# Designing a minibinder against a Nitrosopumilus universal stress protein

The target is a universal stress protein, or possibly one domain of it, from an unclassified Nitrosopumilus.

Target sequence: MIRKKISRILVPLDGSKNSIRGLETAITIARGCGSTITGLYCIHEQSHSEFGKGSSNDQPSPQMKKFMDAAKVLAAQNAIDFKEKIARGEIGYTIIKTARGNPKHDMIVMGSRGRSSAKQMIFGSISNYVIHTAAMPVVIVK

Starting binder: MKKKVKLKTKEEVLKFLKENKEELEKLGENIPTLVMIFLEIAEELKKDPEFDDDEIVAILKISDEDLEIIIFIKKKN

Folding the sequences together gives this model.
């Protein structure tokens, strides 16, 4: 019998409470399945710029660096191997590109809402894009 | 097995697992374990006073089968 294994989980992170719930869920899955986690922070970059740099060439803020460091600690406290990844681009596309990249990820686990989404929304635009576009299993966490 | 499954209670999740374990294992060896993990997460979320009734806990989508497993929490009843 050929068995598919969930070895690598991609977790998009944006500093929100909902993205932390996504990470907590991913850690629970990783303990059950023996997986490693890639925590992905996207630096938003819109494609309308004539040159691929300039006004959108921001480094992660000190607040986001603190958040990503806290994410590493949370995974380590649960004995889960966590790799930080920082990428630039449109957030939904960057998530899909990273999940299909090298190394490939076997699952995406993400929050349903972003930092400024209303609590009554089931999905933000990014999570909706990912669930419809991804070629691997997607878990959307409330 | 249905292509879109909504599981609202612990009893429904356990029944679904018992009735469909072999089919789920054909989708992936970790899929039954993942469903149990969602149940564990849902039971912990019932303890959170900020968690609303009928809030979706997780959606598992498996693209190859166009299968969605949707787990809800109901605090009442």
């Amino acid at each position: 019998m050929i068995r598919k294994k969930i070895s690598r989980i991609l977790v998009p992170l944006d500093g929100s409470k909902n993205s932390i719930r996504g990470l907590e869920t991913a850690i629970t899955i990783a303990r059950g399945c023996g997986s490693t986690i890639t925590g992905l922070y996207c630096i938003h970059e819109q494609s309308h710029s004539e040159f691929g740099k300039g006004s959108s060439n921001d480094q992660p803020s000190p607040q986001m660096k603190k958040f990503m460091d806290a994410a590493k600690v949370l995974a380590a406290q649960n004995a889960i191997d966590f790799k930080e990844k920082i990428a630039r681009g449109e957030i939904g596309y960057t998530i899909i590109k990273t999940a299909r990249g090298n190394p490939k990820h076997d699952m995406i686990v993400m929050g349903s809402r972003g930092r400024s989404s209303a609590k009554q929304m089931i999905f933000g635009s990014i999570s909706n894009y990912v669930i419809h576009t991804a070629a691997m299993p997607v878990v959307i966490v409330k | 097995m249905k292509k879109k499954v909504k599981l609202k209670t612990k009893e429904e999740v356990l029944k679904f697992l018992k009735e469909n374990k072999e089919e789920l294992e054909k989708l992936g060896e970790n899929i039954p374990t993942l469903v149990m993990i969602f149940l564990e997460i849902a039971e912990e979320l019932k303890k959170d006073p900020e968690f609303d009734d009928d809030e979706i806990v997780a959606i598992l989508k498996i693209s190859d089968e166009d299968l969605e497993i949707i787990i809800f929490i109901k605090k009442k009843n």

All structures and binding outcomes here are computed predictions, not laboratory measurements.

## 1. S63K

How does S63K, in the binder's second strand, alter predicted recognition of the target?

Result: Recognition improves, and this mutant becomes the incumbent, the design on which further substitutions are made. S63 hydrogen-bonds to the backbone of target A134, whereas the longer lysine reaches the backbone of H132. That may be a better anchor, although binder K61 loses its hydrogen bond to target I131, and binder D64 its salt bridge to target K4.

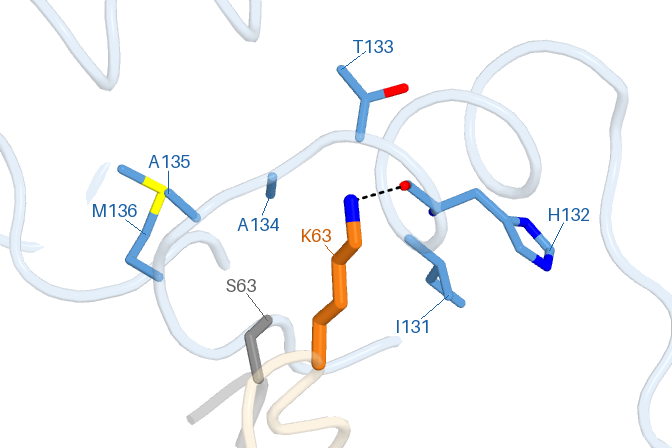
S63K beside target residues I131 to M136, with the old side chain gray, the new one orange and the target blue. Throughout, dashed lines are the polar contacts of just the one model drawn; some don't hold up in repeat predictions, and the text doesn't count them.

## 2. I59A

Statement: I59A, in the second strand, would impair predicted recognition. True?

Result: True, recognition would be impaired, and the incumbent stays. I59 rests against target M121 and F123 while its backbone pairs with I140. The mutant cannot be placed reliably on the target. Less hydrophobic contact is a possible cause, but only a tentative one for this particular sequence.

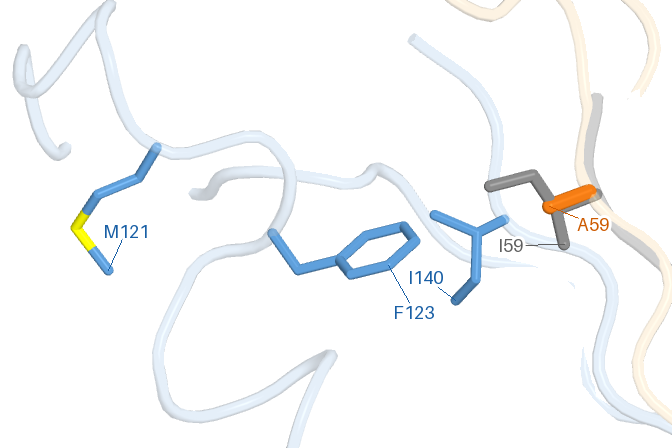
I59A with target M121, F123 and I140.

## 3. F51L

Is F51L, in a binder loop, a predicted upgrade?

Result: No, a large downgrade, and it is dropped. F51 lies against target R21, and with leucine no dependable complex emerges. A flat aromatic ring may suit a long, basic side chain in a way that branched leucine does not.

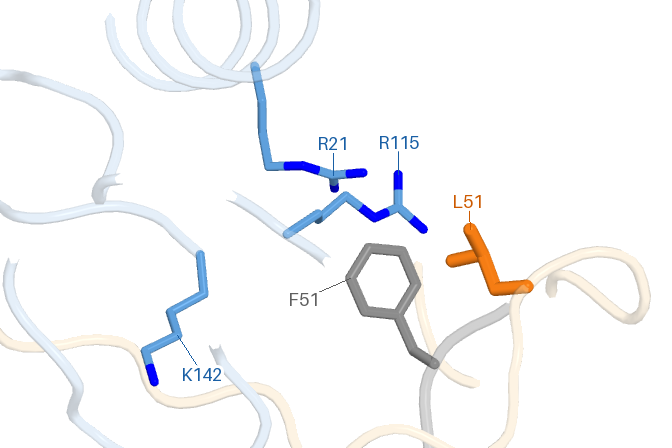
F51L, laid onto the earlier design's pose, with target R21, R115 and K142.

## 4. I59A and F72M

Does modelled binding survive I59A together with F72M, in the third strand?

Result: Yes, and it improves greatly, making this the new incumbent. A59 gives up target M121 but keeps F123 and the backbone pairing with I140. F72 has no consistent target contact, and M72 only grazes F123. In the binder's second helix, L34, I41 and L45 gain contacts with target I6, I29 and V141, respectively, while binder K63 loses its bond to H132.

Since I59A alone fares worse, F72M makes the difference when alanine is present, though it is never tried by itself. Flexible methionine may let the helix and strand settle more closely around the target.

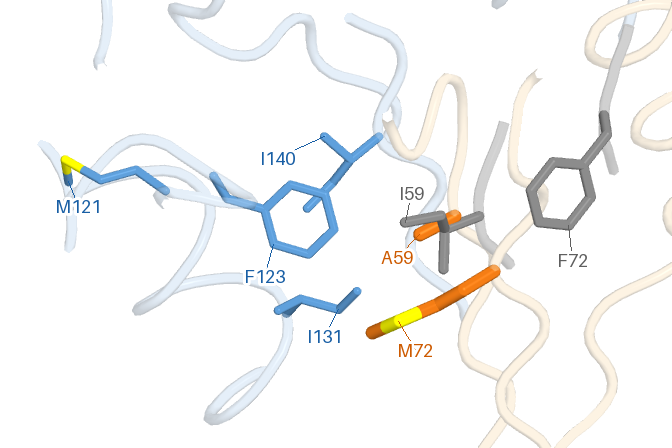
I59A and F72M with target M121, F123, I131 and I140.

## 5. E29D and F38L

Is the binder's predicted grip improved by E29D, in the loop before the second helix, and F38L, within that helix?

Result: It appears not; binding worsens greatly, and neither is kept. E29 lies along target R3 and K5 and pairs with the K4 backbone, but the shorter aspartate makes no lasting contact. F38 presses against target V139, which leucine hardly reaches. Binder I37, I41 and L45 also lose contacts. Both side chains may be too short, but the blame cannot be divided.

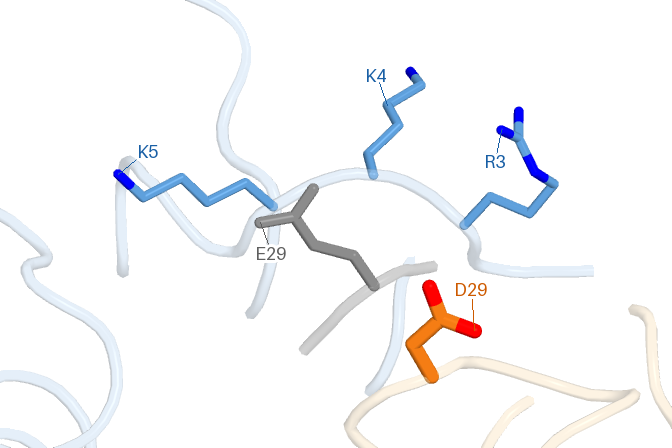
E29D with target R3, K4 and K5.

## 6. I31Y and L60F

How do I31Y, in the second helix, and L60F, in the second strand, alter predicted recognition?

Result: Recognition worsens sharply, so the incumbent stands. I31 skims target I6 and P137, and tyrosine adds only a light touch on K4. L60 sits against target V139, whereas phenylalanine meets P137 instead. Binder L34 and I37 lose target I6 and G32, respectively. One or both rings may be too bulky for the existing fit.

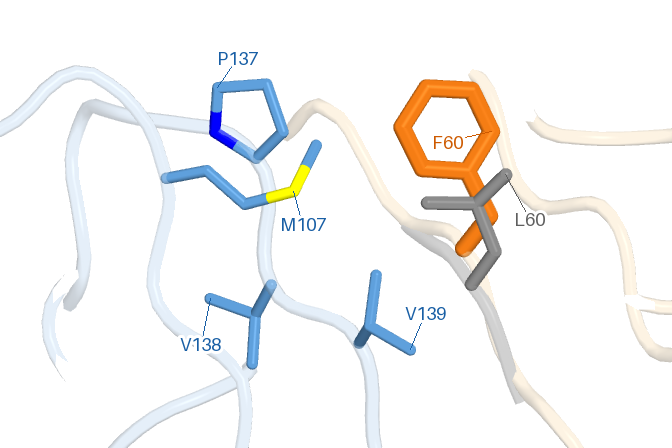
L60F with target M107, P137, V138 and V139.

## 7. N30L and A58Y

Statement: N30L, in the second helix, with A58Y, in the second strand, would impair predicted recognition. True?

Result: True, recognition would suffer, and the pair is discarded. N30 hydrogen-bonds to the backbone of target I6 and contacts I6 and C33. Leucine cannot form that bond and retains only the I6 contact. A58 brushes target I140 and V141, while tyrosine leans on V141 and T25 and hydrogen-bonds to the latter. The binder shifts, and its E29 loses the backbone pairing with target K4. The missing polar anchor, the added bulk or both could be responsible.

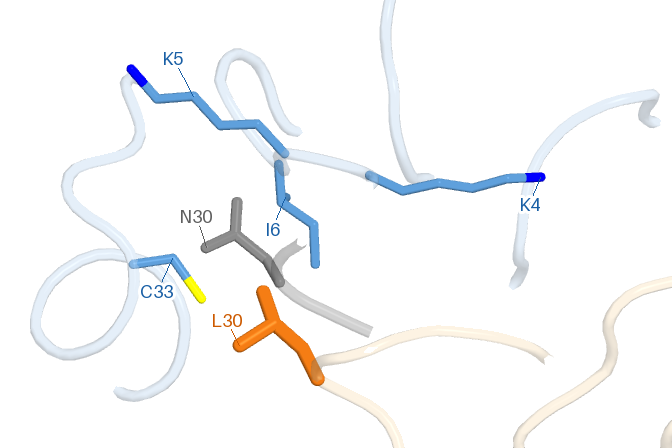
N30L with target K4, K5, I6 and C33.

## 8. I37M and I41Y

Are I37M and I41Y, both in the second helix, a predicted upgrade?

Result: No, a downgrade, and the incumbent is retained. M37 covers the same target residues as I37: T28, I29 and G32. I41 nestles against target T25, T28 and I29, but tyrosine keeps only T25 and turns toward E24, forming a hydrogen bond. Binder L34 also loses target I6. The new bond may be poor compensation for hydrophobic contact along this target helix, though neither substitution is tested alone.

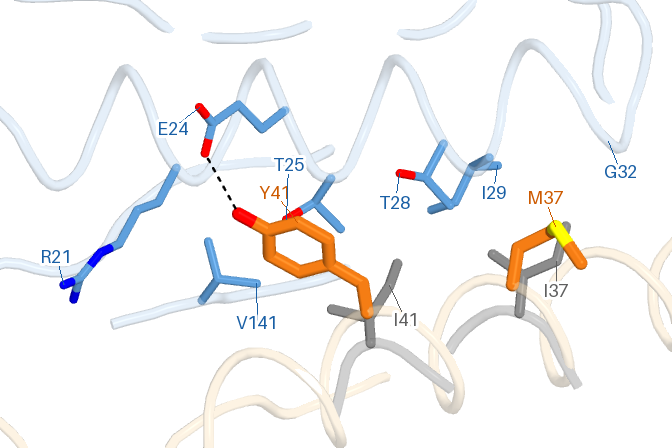
I37M and I41Y with target R21, E24, T25, T28, I29, G32 and V141.

## 9. T33P and A59L

Does modelled binding survive T33P, in the second helix, combined with A59L?

Result: No, it weakens greatly, and both are rejected. In the incumbent, T33 lightly meets target G32 and C33, while A59 contacts F123 and pairs with I140. The mutant has no trustworthy placement. Proline lacks a backbone amide hydrogen and could distort the helix, or leucine's shape could fit the strand poorly.

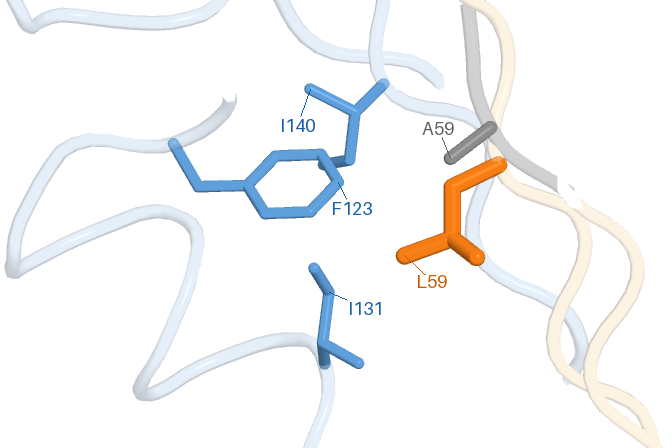
A59L with target F123, I131 and I140.

## 10. E29D and A59K

Is predicted binding improved by E29D with A59K?

Result: It appears not; binding is far worse, and the incumbent remains. E29 holds the target's R3 to K5 segment and A59 adjoins F123 and I140, but the mutant finds no convincing position. Lysine would bring a charge into hydrophobic surroundings. E29D is also suspect, since both mutants carrying it fare very poorly, but it never appears alone.

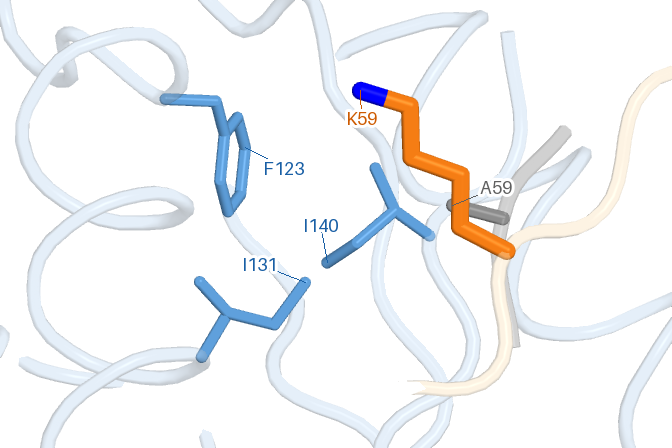
A59K with target F123, I131 and I140.

## 11. N30D

How does N30D alter predicted recognition?

Result: Recognition is essentially unchanged, so the incumbent keeps N30. Like asparagine, aspartate hydrogen-bonds to the backbone of target I6 and contacts I6 and C33. The two are similar in size and both offer an acceptor oxygen, which may matter more here than charge.

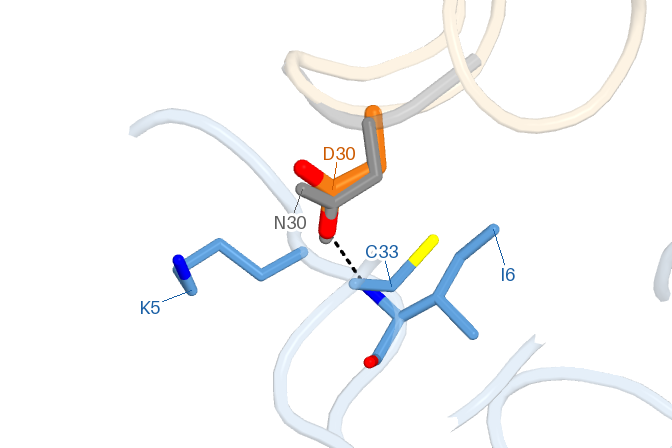
N30D with target K5, I6 and C33.

## 12. A59I and K61V

Statement: A59I with K61V, both in the second strand, would impair predicted recognition. True?

Result: Not true; recognition stays about steady, and the incumbent is not replaced. I59 keeps alanine's contact with target F123 and its pairing with I140. V61 loses lysine's contact and hydrogen bond with target I131 but still pairs with the V138 backbone. Binder K63 now bonds to the backbones of target I131 and H132, perhaps compensating. Position 59 evidently need not be small, and the preserved backbone pairing may matter more than either side chain.

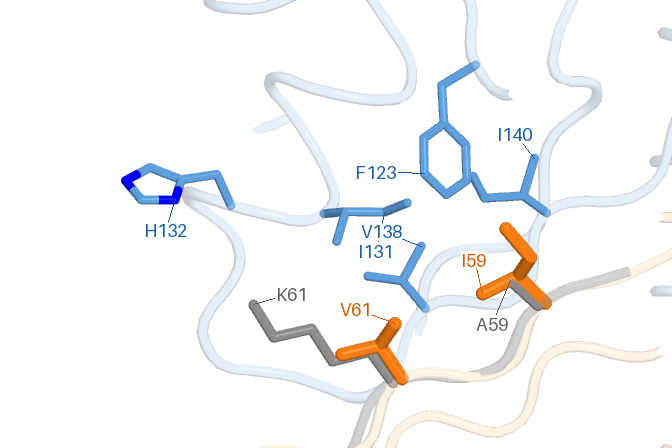
A59I and K61V with target F123, I131, H132, V138 and I140.

## 13. A58G

Is A58G a predicted upgrade?

Result: No, more of a sidegrade, and A58 stays. Alanine and glycine both make only glancing contact with target I140 and V141, so the methyl group probably contributes little.

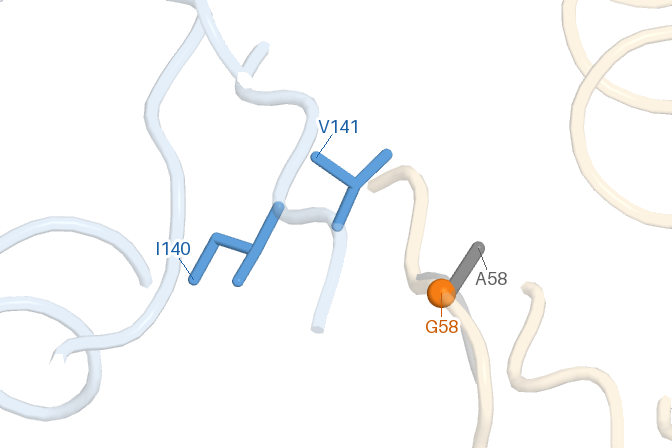
A58G with target I140 and V141.

## 14. E25S

Does modelled binding survive E25S, in the binder's first helix?

Result: Yes, essentially intact, but without a gain the incumbent stands. Glutamate and serine each just brush target R3. Opposite charges might suggest a useful attraction, yet E25 forms no salt bridge there and its charge seems dispensable.

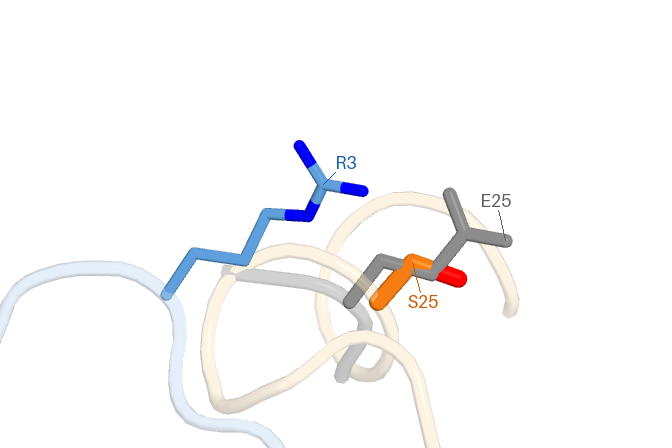
E25S with target R3.

## 15. E29F and E55R

Is predicted binding improved by the loop substitutions E29F and E55R?

Result: It appears not; binding worsens greatly, and neither is carried forward. E29 runs beside target R3 to K5, and E55 forms a salt bridge with target K142. No reliable arrangement is found for the mutant. Arginine would turn that attraction into repulsion, and phenylalanine may suit the basic segment poorly, so either could account for the loss.

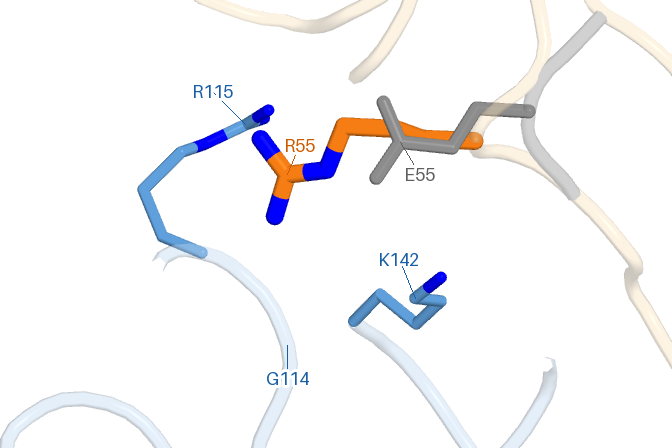
E55R, laid onto the earlier design's pose, with target G114, R115 and K142.

## 16. L34F and F51D

How do L34F, in the second helix, and F51D alter predicted recognition?

Result: Recognition worsens, leaving the incumbent in place. F34 keeps leucine's contacts with target I6, I29 and M107 and adds V139, but binder L60 loses V139. F51 rests on target K142 in the incumbent, and aspartate keeps that contact while adding a salt bridge. These apparent gains do not explain the decline. Crowding at 34 or the missing ring at 51 might, and the latter would agree with F51L.

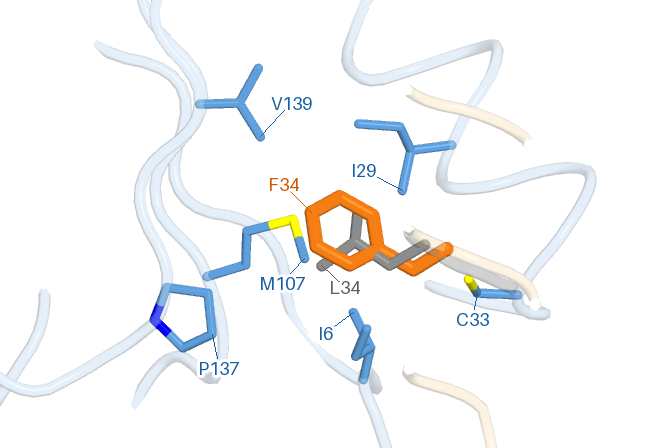
L34F with target I6, I29, C33, M107, P137 and V139.

## 17. E29Q

Statement: E29Q would impair predicted recognition. True?

Result: Not true; recognition holds roughly level, and the incumbent keeps E29. Glutamine preserves the contacts with target R3 and K5 and the backbone pairing with K4. Negative charge therefore seems unnecessary, while length and polarity may matter, as the mutants containing aspartate or phenylalanine also suggest.

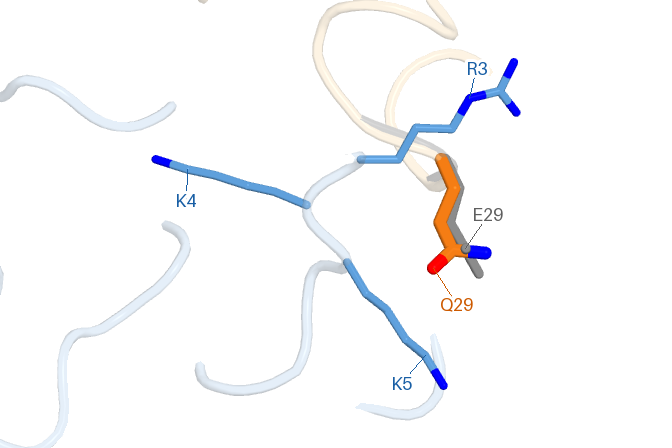
E29Q with target R3, K4 and K5.

## What the target wants from a binder

The best design is mutant 4, carrying I59A, S63K and F72M. It has a confidently modelled interface and is predicted to bind far better than the starting binder.

Final binder: MKKKVKLKTKEEVLKFLKENKEELEKLGENIPTLVMIFLEIAEELKKDPEFDDDEIVAALKIKDEDLEIIIMIKKKN

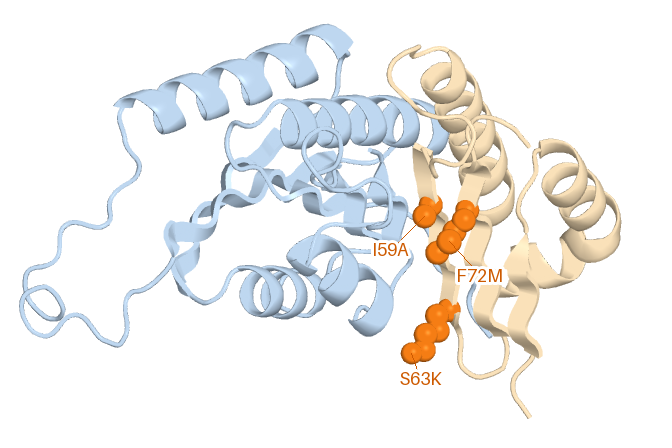
The final complex, with the target pale blue, the binder pale orange and side chains that differ from the start as orange spheres.

The predictions favor a binder strand that pairs with the target's last strand, through the backbones of binder 57, 59 and 61 with target K142, I140 and V138. Binder L60 and I62 cover target V139 and P137. Position 59 accommodates alanine or isoleucine, depending on the surrounding sequence, and alanine succeeds only alongside M72. Lysine is favored over serine at 63.

They also favor a hydrophobic face on the binder's second helix, with L34, I37, F38, I41 and L45 covering target I6, T25, T28, I29, G32, M107, V139 and V141. Just ahead of it, glutamate or glutamine at 29 and asparagine or aspartate at 30 hold the target's N-terminal segment. In the loop before the paired strand, aromatic F51 is preferred, and acidic E50 and E55 meet target R115 and K142.

The clearest single substitution to avoid is F51L. Other warnings come from double mutants and are less certain: aromatic rings at 31, 34, 41, 58 or 60, leucine at 30 or 38, aspartate or phenylalanine at 29, proline at 33, leucine or lysine at 59, and arginine at 55. Across these models, a new hydrogen bond or salt bridge is no assurance of a gain when the existing fit is disturbed.